Student: The target is the RapZ C-terminal domain-containing protein from a Chloroflexota bacterium: MLLVVADIDRTAPRCAVSSFGYKHGPNSDADWVVDVRFLDNPFWVPELRPLTGLEEPVREFVMRQAAAGDFIQRLASLLGWTLQRGRDRGHNGLRVAVGCTGGRHRSVVMAEALAQQLRQQGIEVDLRHRDVERPDPR

The starting minibinder is: QSEYEFMKTKEAQEVQRAVEKFAGGRGFFNPGDAMKFLIDEIKDPEALKKFLKDNGMSDKTVERVLKIHAEVMAEQ

In silico complex, binder last:
Amino acid sequence: MLLVVADIDRTAPRCAVSSFGYKHGPNSDADWVVDVRFLDNPFWVPELRPLTGLEEPVREFVMRQAAAGDFIQRLASLLGWTLQRGRDRGHNGLRVAVGCTGGRHRSVVMAEALAQQLRQQGIEVDLRHRDVERPDPR
Amino acid sequence: QSEYEFMKTKEAQEVQRAVEKFAGGRGFFNPGDAMKFLIDEIKDPEALKKFLKDNGMSDKTVERVLKIHAEVMAEQ
């Protein structure tokens, strides 16, 4: 089996995608900050409240809302276009932060979905969930 | 009526309008986020009751919100 080492493309576009909670402070390192609080909040479904956006029931709740998929499709398209413009000028990366109130549910689901669509475009994505494990301060 | 269903009601929208004034004119996309903000900011149930009554909420709405507040606090 031949290893195709020469196909490693060090100039492939890159995107750092993060999720965060506005209540835990701003994301000052991002180039783009997008707010997904237009989505219904899983907090008000008691069985979802203790879960995170990494778990299937929360993902289903968020993604069943038509606006979620529509937003991700539009955002991924715009980011892909933007990254190509930067690549034309020798720039190869972008930092995008997705925010919701607590950073545990909506922003996590949406950041995961964004990362998946960007990867389908051939973009290298580093994905981080800043606040997903933070306790809800009562 | 579940908590989620309550957040879809016009009563919850009335609470949202009061919360927006309390939050310095900050807008919320939906009543659920406004309600979460409210219960996070006012932990004392007597202060919450006063807030709701001062802003013209009906006795029924006040009772519902106080019940929601108690249920959320009991989970902490």
């Amino acid at each position: 089996m031949l290893l195709v080492v020469a196909d490693i493309d060090r100039t492939a576009p890159r995107c750092a995608v993060s999720s965060f909670g506005y209540k835990h402070g701003p994301n000052s390192d991002a180039d783009w900050v997008v707010d997904v609080r237009f989505l219904d909040n899983p907090f008000w479904v008691p069985e979802l409240r203790p879960l995170t956006g990494l778990e299937e029931p929360v993902r289903e709740f968020v993604m069943r809302q038509a606006a979620a998929g529509d937003f991700i499709q539009r955002l991924a398209s715009l980011l892909g276009w933007t990254l190509q413009r930067g690549r034309d000028r020798g720039h190869n990366g972008l930092r995008v932060a997705v925010g919701c109130t607590g950073g545990r549910h909506r922003s996590v689901v949406m950041a995961e979905a964004l990362a998946q669509q960007l990867r389908q475009q051939g973009i290298e994505v580093d994905l981080r969930h800043r606040d997903v494990e933070r306790p809800d301060p009562r | 009526q579940s908590e989620y269903e309550f957040m879809k009601t016009k009563e919850a929208q009335e609470v949202q309008r009061a919360v927006e004034k309390f939050a310095g004119g900050r807008g919320f996309f939906n009543p659920g986020d406004a309600m979460k903000f409210l219960i996070d900011e006012i932990k004392d149930p007597e202060a919450l009751k006063k807030f709701l009554k001062d802003n013209g909420m009906s006795d029924k709405t006040v009772e519902r919100v106080l019940k929601i507040h108690a249920e959320v606090m009991a989970e902490q």

Tutor: Every structure and outcome we discuss is a model's prediction, not an experimental measurement.

Student: The binder's K8 forms a salt bridge with target D40. Is K8→H neutral as far as binding goes?

Tutor: Yes, it is predicted to be neutral. Histidine hydrogen-bonds to the same aspartate, which may make up for the lost bridge. The starting design remains our template, the best design so far.

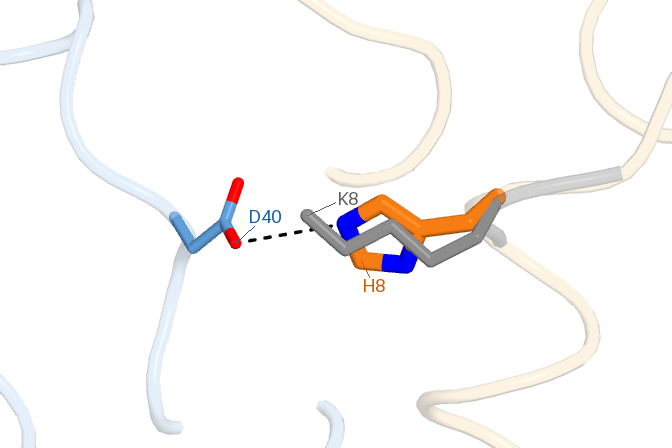
K8→H beside target D40, with the old side chain in gray, the new one in orange and the target in blue. Each close-up shows one of several predicted models, with close polar atoms joined by dashes; only those that persist from model to model count as bonds in the text.

Student: Binder E3 rests against target W44 and pairs with target R49. Is E3→G beneficial, detrimental or neutral?

Tutor: Detrimental, in the prediction. Glycine only grazes W44 and cannot form the salt bridge. Binder Y4 gains contact with W44, but apparently too little to replace the missing side chain.

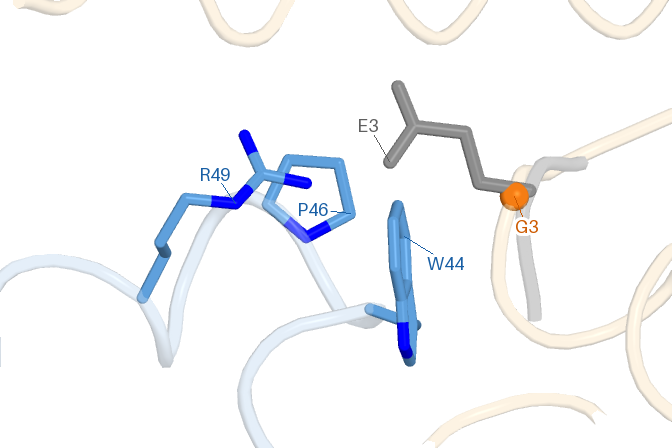
E3→G with target W44, P46 and R49.

Student: F29, in a binder loop, lies against target R37 and F38. Verdict on F29→L?

Tutor: Predicted to be detrimental. Leucine touches both residues, while binder N30 gains a hydrogen bond to the target's L39 backbone and binder V72 reaches target W44. Those contacts don't explain the loss, though a flat ring may fit against arginine and phenylalanine better than a branched chain does.

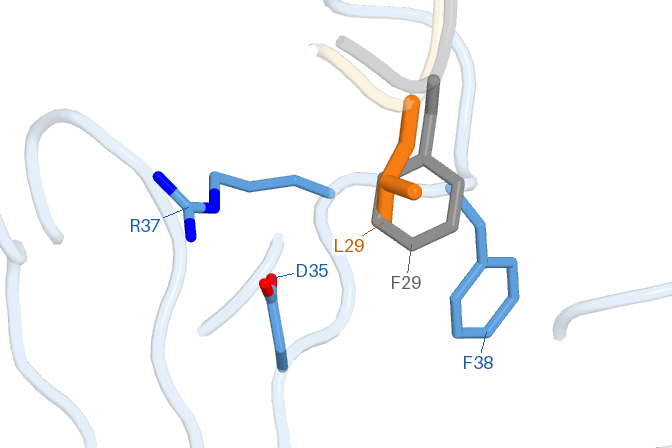
F29→L with target D35, R37 and F38.

Student: I39, in the binder's third helix, touches target W44. Is I39→F a neutral change?

Tutor: No, it is predicted to be beneficial, and this variant becomes the template. Phenylalanine meets the same tryptophan, and its larger, aromatic side chain probably covers the indole ring more fully.

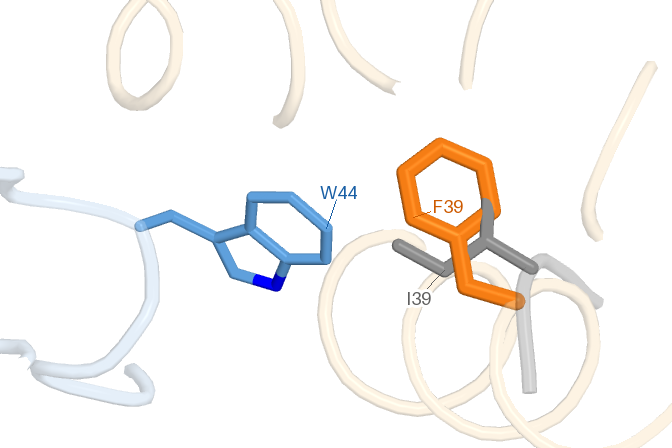
I39→F with target W44.

Student: Binder N30 hydrogen-bonds to the target's R37 backbone, and the backbone of binder G32 bonds to target W44. The binder's own D40 pairs with target K23, though it sits near the like-charged target D136, and binder I68 touches W44. How would you label N30→Y, G32→P, D40→Q and I68→T together?

Tutor: Strongly detrimental by prediction, with no reliable placement of the binder on the target. Proline is a plausible culprit, since it constrains the backbone and lacks an amide hydrogen, but the blame cannot be assigned to any one mutation.

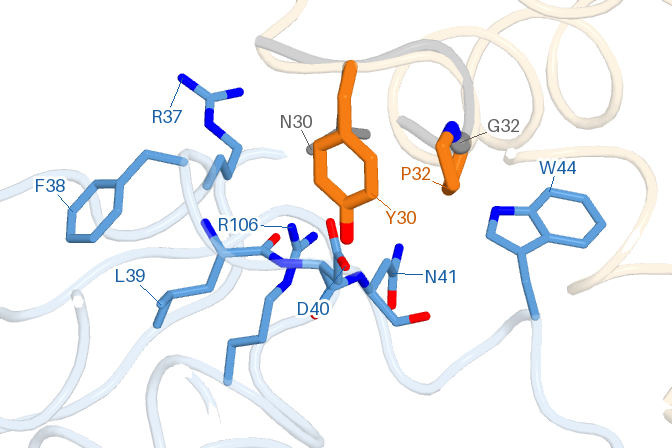
N30→Y and G32→P, laid onto the template's pose, near target R37, F38, N41 and W44.

Student: Back to binder F29 and its contacts with target R37 and F38. What is the verdict on F29→S?

Tutor: It is expected to weaken binding. Serine keeps F38 but loses R37, probably because it is too small to span both. Binder N30 gains a bond to the target's L39 backbone, which does not rescue the variant.

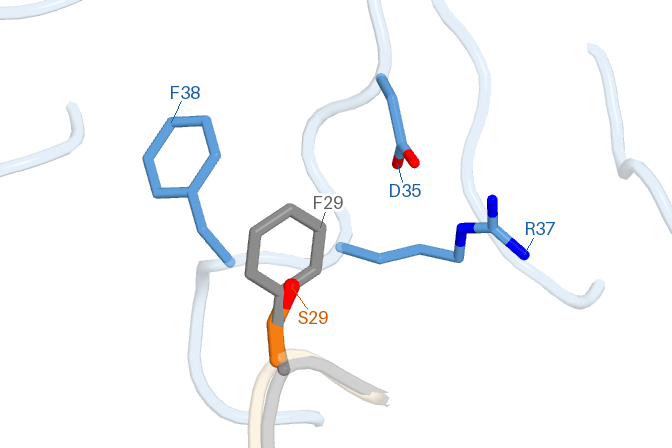
F29→S with target D35, R37 and F38.

Student: E71, in the binder's fifth helix, has no consistent contact with the target. Is E71→D neutral?

Tutor: Yes, neutral as modelled. Aspartate keeps the charge and also finds no lasting partner, so the interface presumably changes little. The template keeps E71.

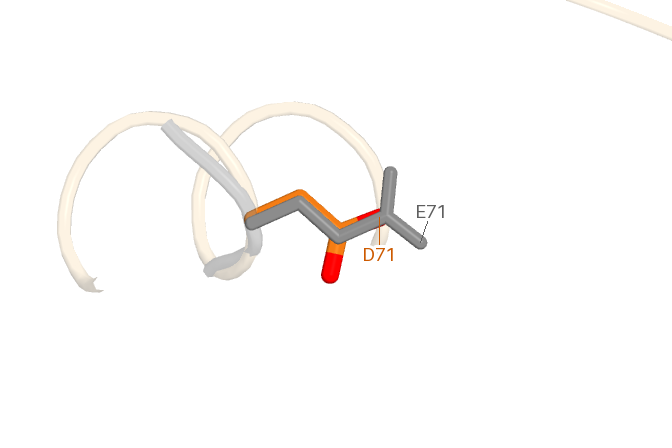
E71→D, with no target residue close enough to draw.

Student: Binder E3 has that contact with target W44 and the salt bridge to R49. Which label fits E3→Q?

Tutor: The prediction is neutral, so the template stands. Glutamine still lies against W44 and now hydrogen-bonds to R49. Set beside the glycine variant, this suggests that reach and a polar tip matter more here than charge.

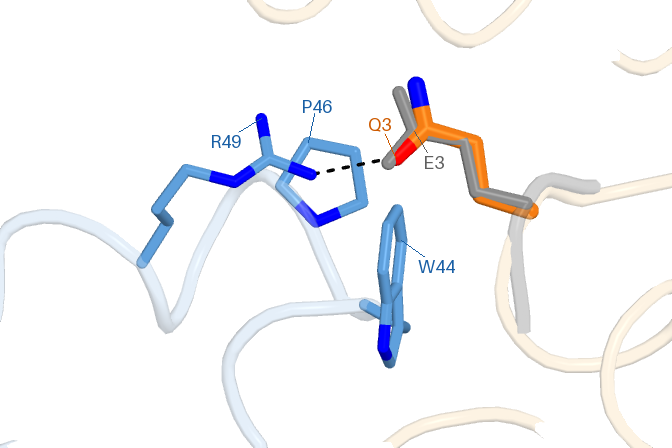
E3→Q with target W44, P46 and R49.

Student: K36, in the binder's third helix, touches target F43 and pairs with target D136, but sits near the target's positive K23. Verdict on K36→Q?

Tutor: Computed to be neutral, leaving the template unchanged. Glutamine hydrogen-bonds to target N41 and contacts target F43 and T101, while binder D33 gains a bond to T101. These gains and the relief from repulsion may roughly balance the lost salt bridge.

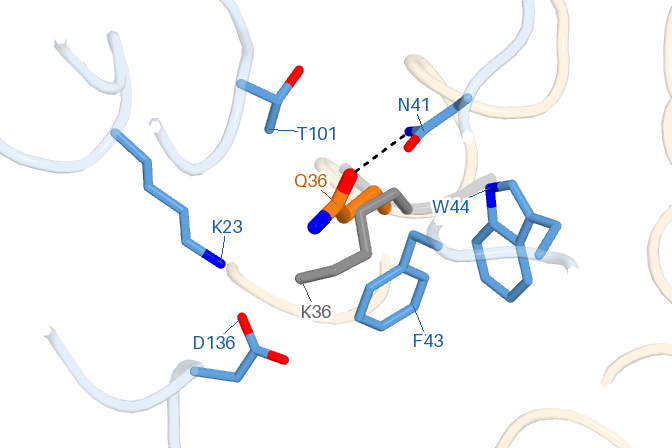
K36→Q with target K23, N41, F43, T101 and D136.

Student: Suppose K36→Q comes with F29→Y, I68→M and E71→D. In the template, K36 has the neighbors just described, F29 touches target R37 and F38, I68 touches target W44, and E71 has no regular partner. Is the combination neutral?

Tutor: No, it is predicted to be beneficial, and all four mutations enter the template. Y29 keeps both ring contacts and Q36 again meets target N41, F43 and T101, while neither M68 nor D71 steadily touches the target. Elsewhere, binder E3 reaches target P46, binder D33 bonds to T101, and binder V72 meets W44.

K36→Q and E71→D are each neutral alone, so the gain may come from tyrosine, methionine or the mutations acting together.

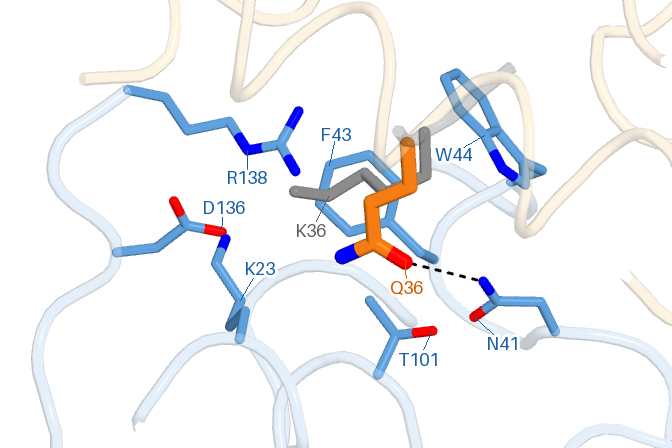
K36→Q within the combined variant, with target K23, N41, F43, T101 and D136.

Student: The template's Q36 now bonds to target N41 and rests on F43 and T101. Would you call Q36→D beneficial, detrimental or neutral?

Tutor: Detrimental, with a large predicted loss. Aspartate forms salt bridges with target K23 and R138, plus a backbone hydrogen bond to R138. However, it gives up glutamine's contacts and sits near the negative target D136, and binder D33 loses its bond to T101. The lost fit and the repulsion probably outweigh the new charge pairs.

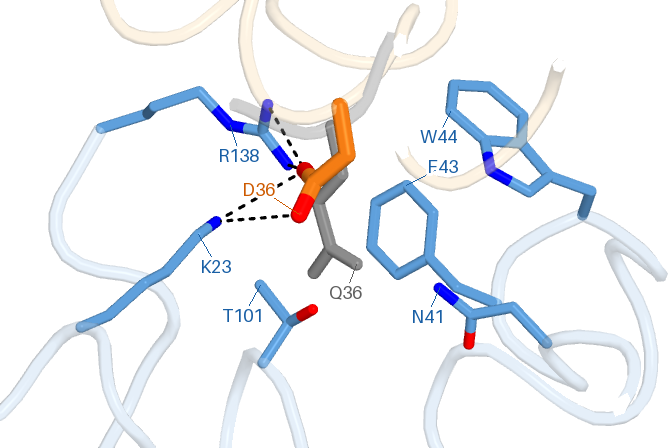
Q36→D with target K23, N41, F43, T101 and R138.

Student: Besides those Q36 contacts, the binder has G32's backbone bond to target W44 and E75's salt bridge to target R49, while its R64 makes no stable contact. Verdict on G32→F, Q36→A, R64→Q and E75→S together?

Tutor: Detrimental, as modelled. F32 lies against target D40, N41 and W44 without the backbone bond, and A36 only brushes target T101 and R138. S75 trades the bridge for contact with target F43, and Q64 remains unengaged.

Binder Y4, Y29 and N30 gain contacts, but binder E3 loses target P46, and binder D33 loses its bonds to N41 and T101. The thinner polar network may be the cause, though no single mutation can be blamed.

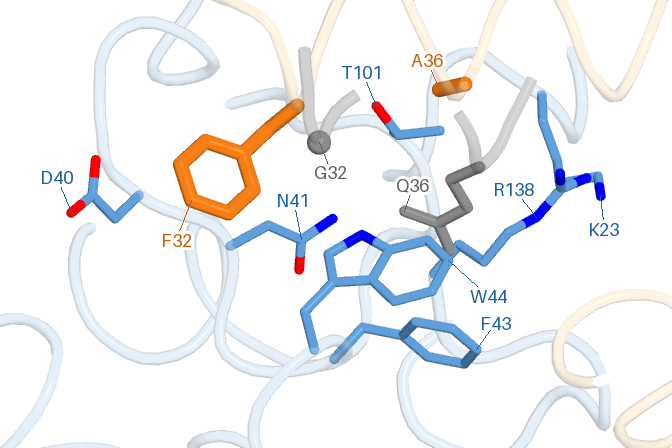
Q36→A and G32→F with target D40, N41, F43, W44, T101 and R138.

Student: What about changing only binder G32, with its backbone bond to target W44? Is G32→R neutral?

Tutor: No, it is predicted to be severely detrimental, and no trustworthy bound arrangement emerges. The backbone here approaches the target closely, so a long, charged side chain is probably hard to accommodate.

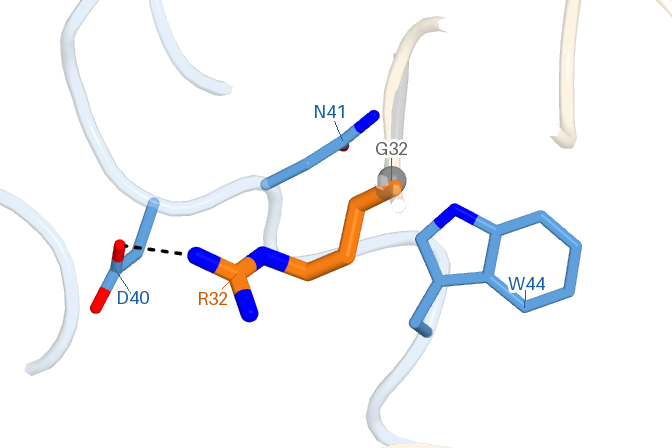
G32→R with target D40, N41 and W44.

Student: Binder Y29 sits against target R37 and F38. Which label does Y29→L get?

Tutor: Detrimental, according to the prediction. Leucine retains both neighbors, so the contacts alone give no explanation. But it falls short of both phenylalanine and tyrosine, which suggests a preference for an aromatic ring.

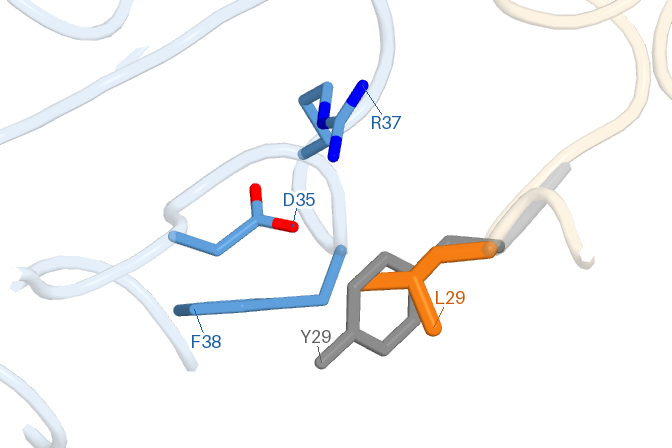
Y29→L with target D35, R37 and F38.

Student: Binder Y4 hydrogen-bonds to target D40, touches target D40, V45 and F61, and shares a backbone-to-backbone bond with target W44. Binder N30 bonds to the target's R37 backbone, binder D40 pairs with target K23, and binder K43 skims target P137 and R138. Verdict on Y4→F, N30→K, D40→A and K43→S together?

Tutor: A large loss in predicted binding. F4 keeps the packing and backbone bond but loses the hydrogen bond to target D40. K30 bonds to the target's F38 backbone and pairs with target D40, while binder K8 loses its bridge to that residue. A40 scarcely reaches K23, S43 has no lasting contact, and binder V72 leaves W44. Disrupted charge pairing may contribute, but the mutations' effects cannot be separated.

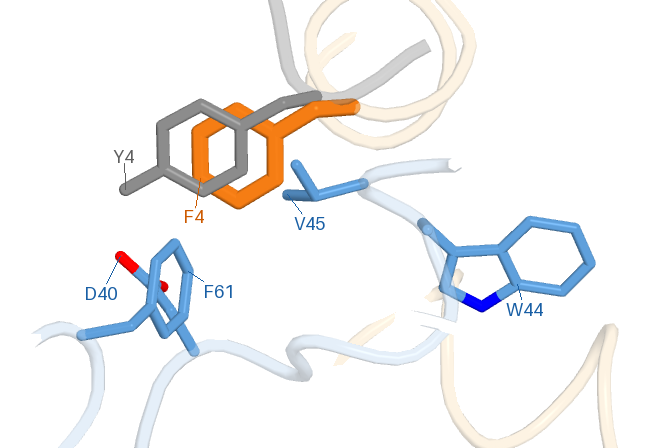
Y4→F with target D40, W44, V45 and F61.

Student: Take binder Y4 alone, with its contacts to target D40, W44, V45 and F61. Is Y4→L neutral?

Tutor: Yes, predicted binding is about the same, and the template keeps tyrosine. Leucine loses target D40 but preserves the backbone bond to W44 and the packing against V45 and F61. Neither the ring nor its hydroxyl seems essential here.

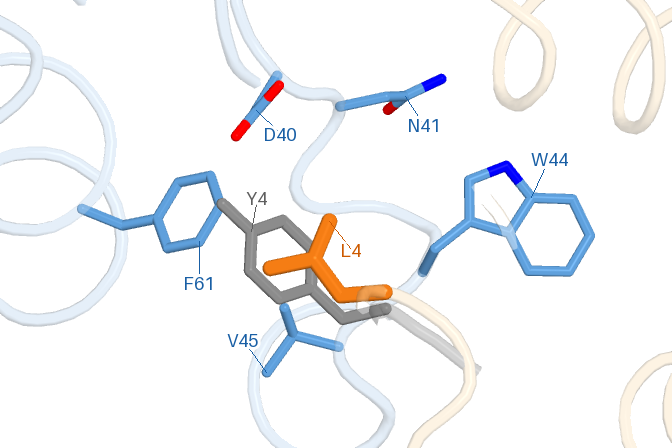
Y4→L with target D40, N41, W44, V45 and F61.

Student: Which design is best overall?

Tutor: The template carrying F29→Y, K36→Q, I39→F, I68→M and E71→D. It is predicted to bind far better than the starting design, with a confidently modelled interface. Its sequence is: QSEYEFMKTKEAQEVQRAVEKFAGGRGFYNPGDAMQFLFDEIKDPEALKKFLKDNGMSDKTVERVLKMHADVMAEQ

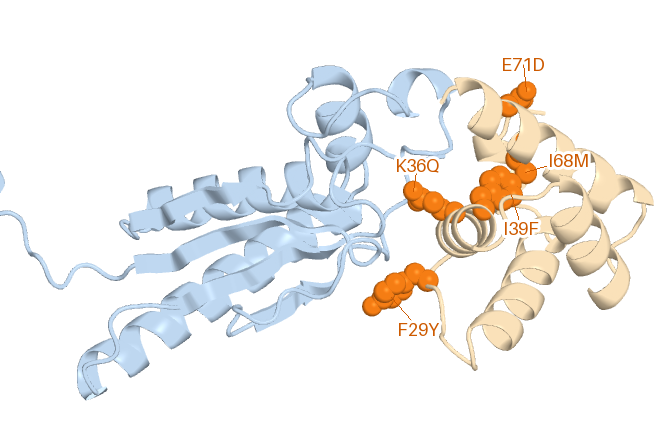
The final complex, with the target in pale blue, the binder in pale orange and the side chains that differ from the start as orange spheres.

Student: So what does this target want from a binder?

Tutor: The predictions favor surrounding target W44 with nonpolar surface, supplied by binder M7, M35, F39 and V72, with phenylalanine preferred to isoleucine at 39. They also favor an aromatic ring at binder position 29, against target R37 and F38, and glycine at 32, whose backbone bonds to W44.

The binder's first helix is more tolerant. Position 3 takes glutamate or glutamine to reach target R49, position 4 takes tyrosine or leucine against target V45 and F61, and position 8 takes lysine or histidine opposite target D40. In the third helix, position 36 suits glutamine or lysine, both long enough to lie against target F43. Binder D33, D40 and E75 pair with target R106, K23 and R49 respectively, though no variant isolates their value.

The changes to avoid in the binder, on these predictions, are glycine at 3, leucine or serine at 29, aspartate at 36, and arginine at 32, where proline and phenylalanine are also suspect. Keeping the existing packing and hydrogen bonds appears to be worth more than trading them for new salt bridges.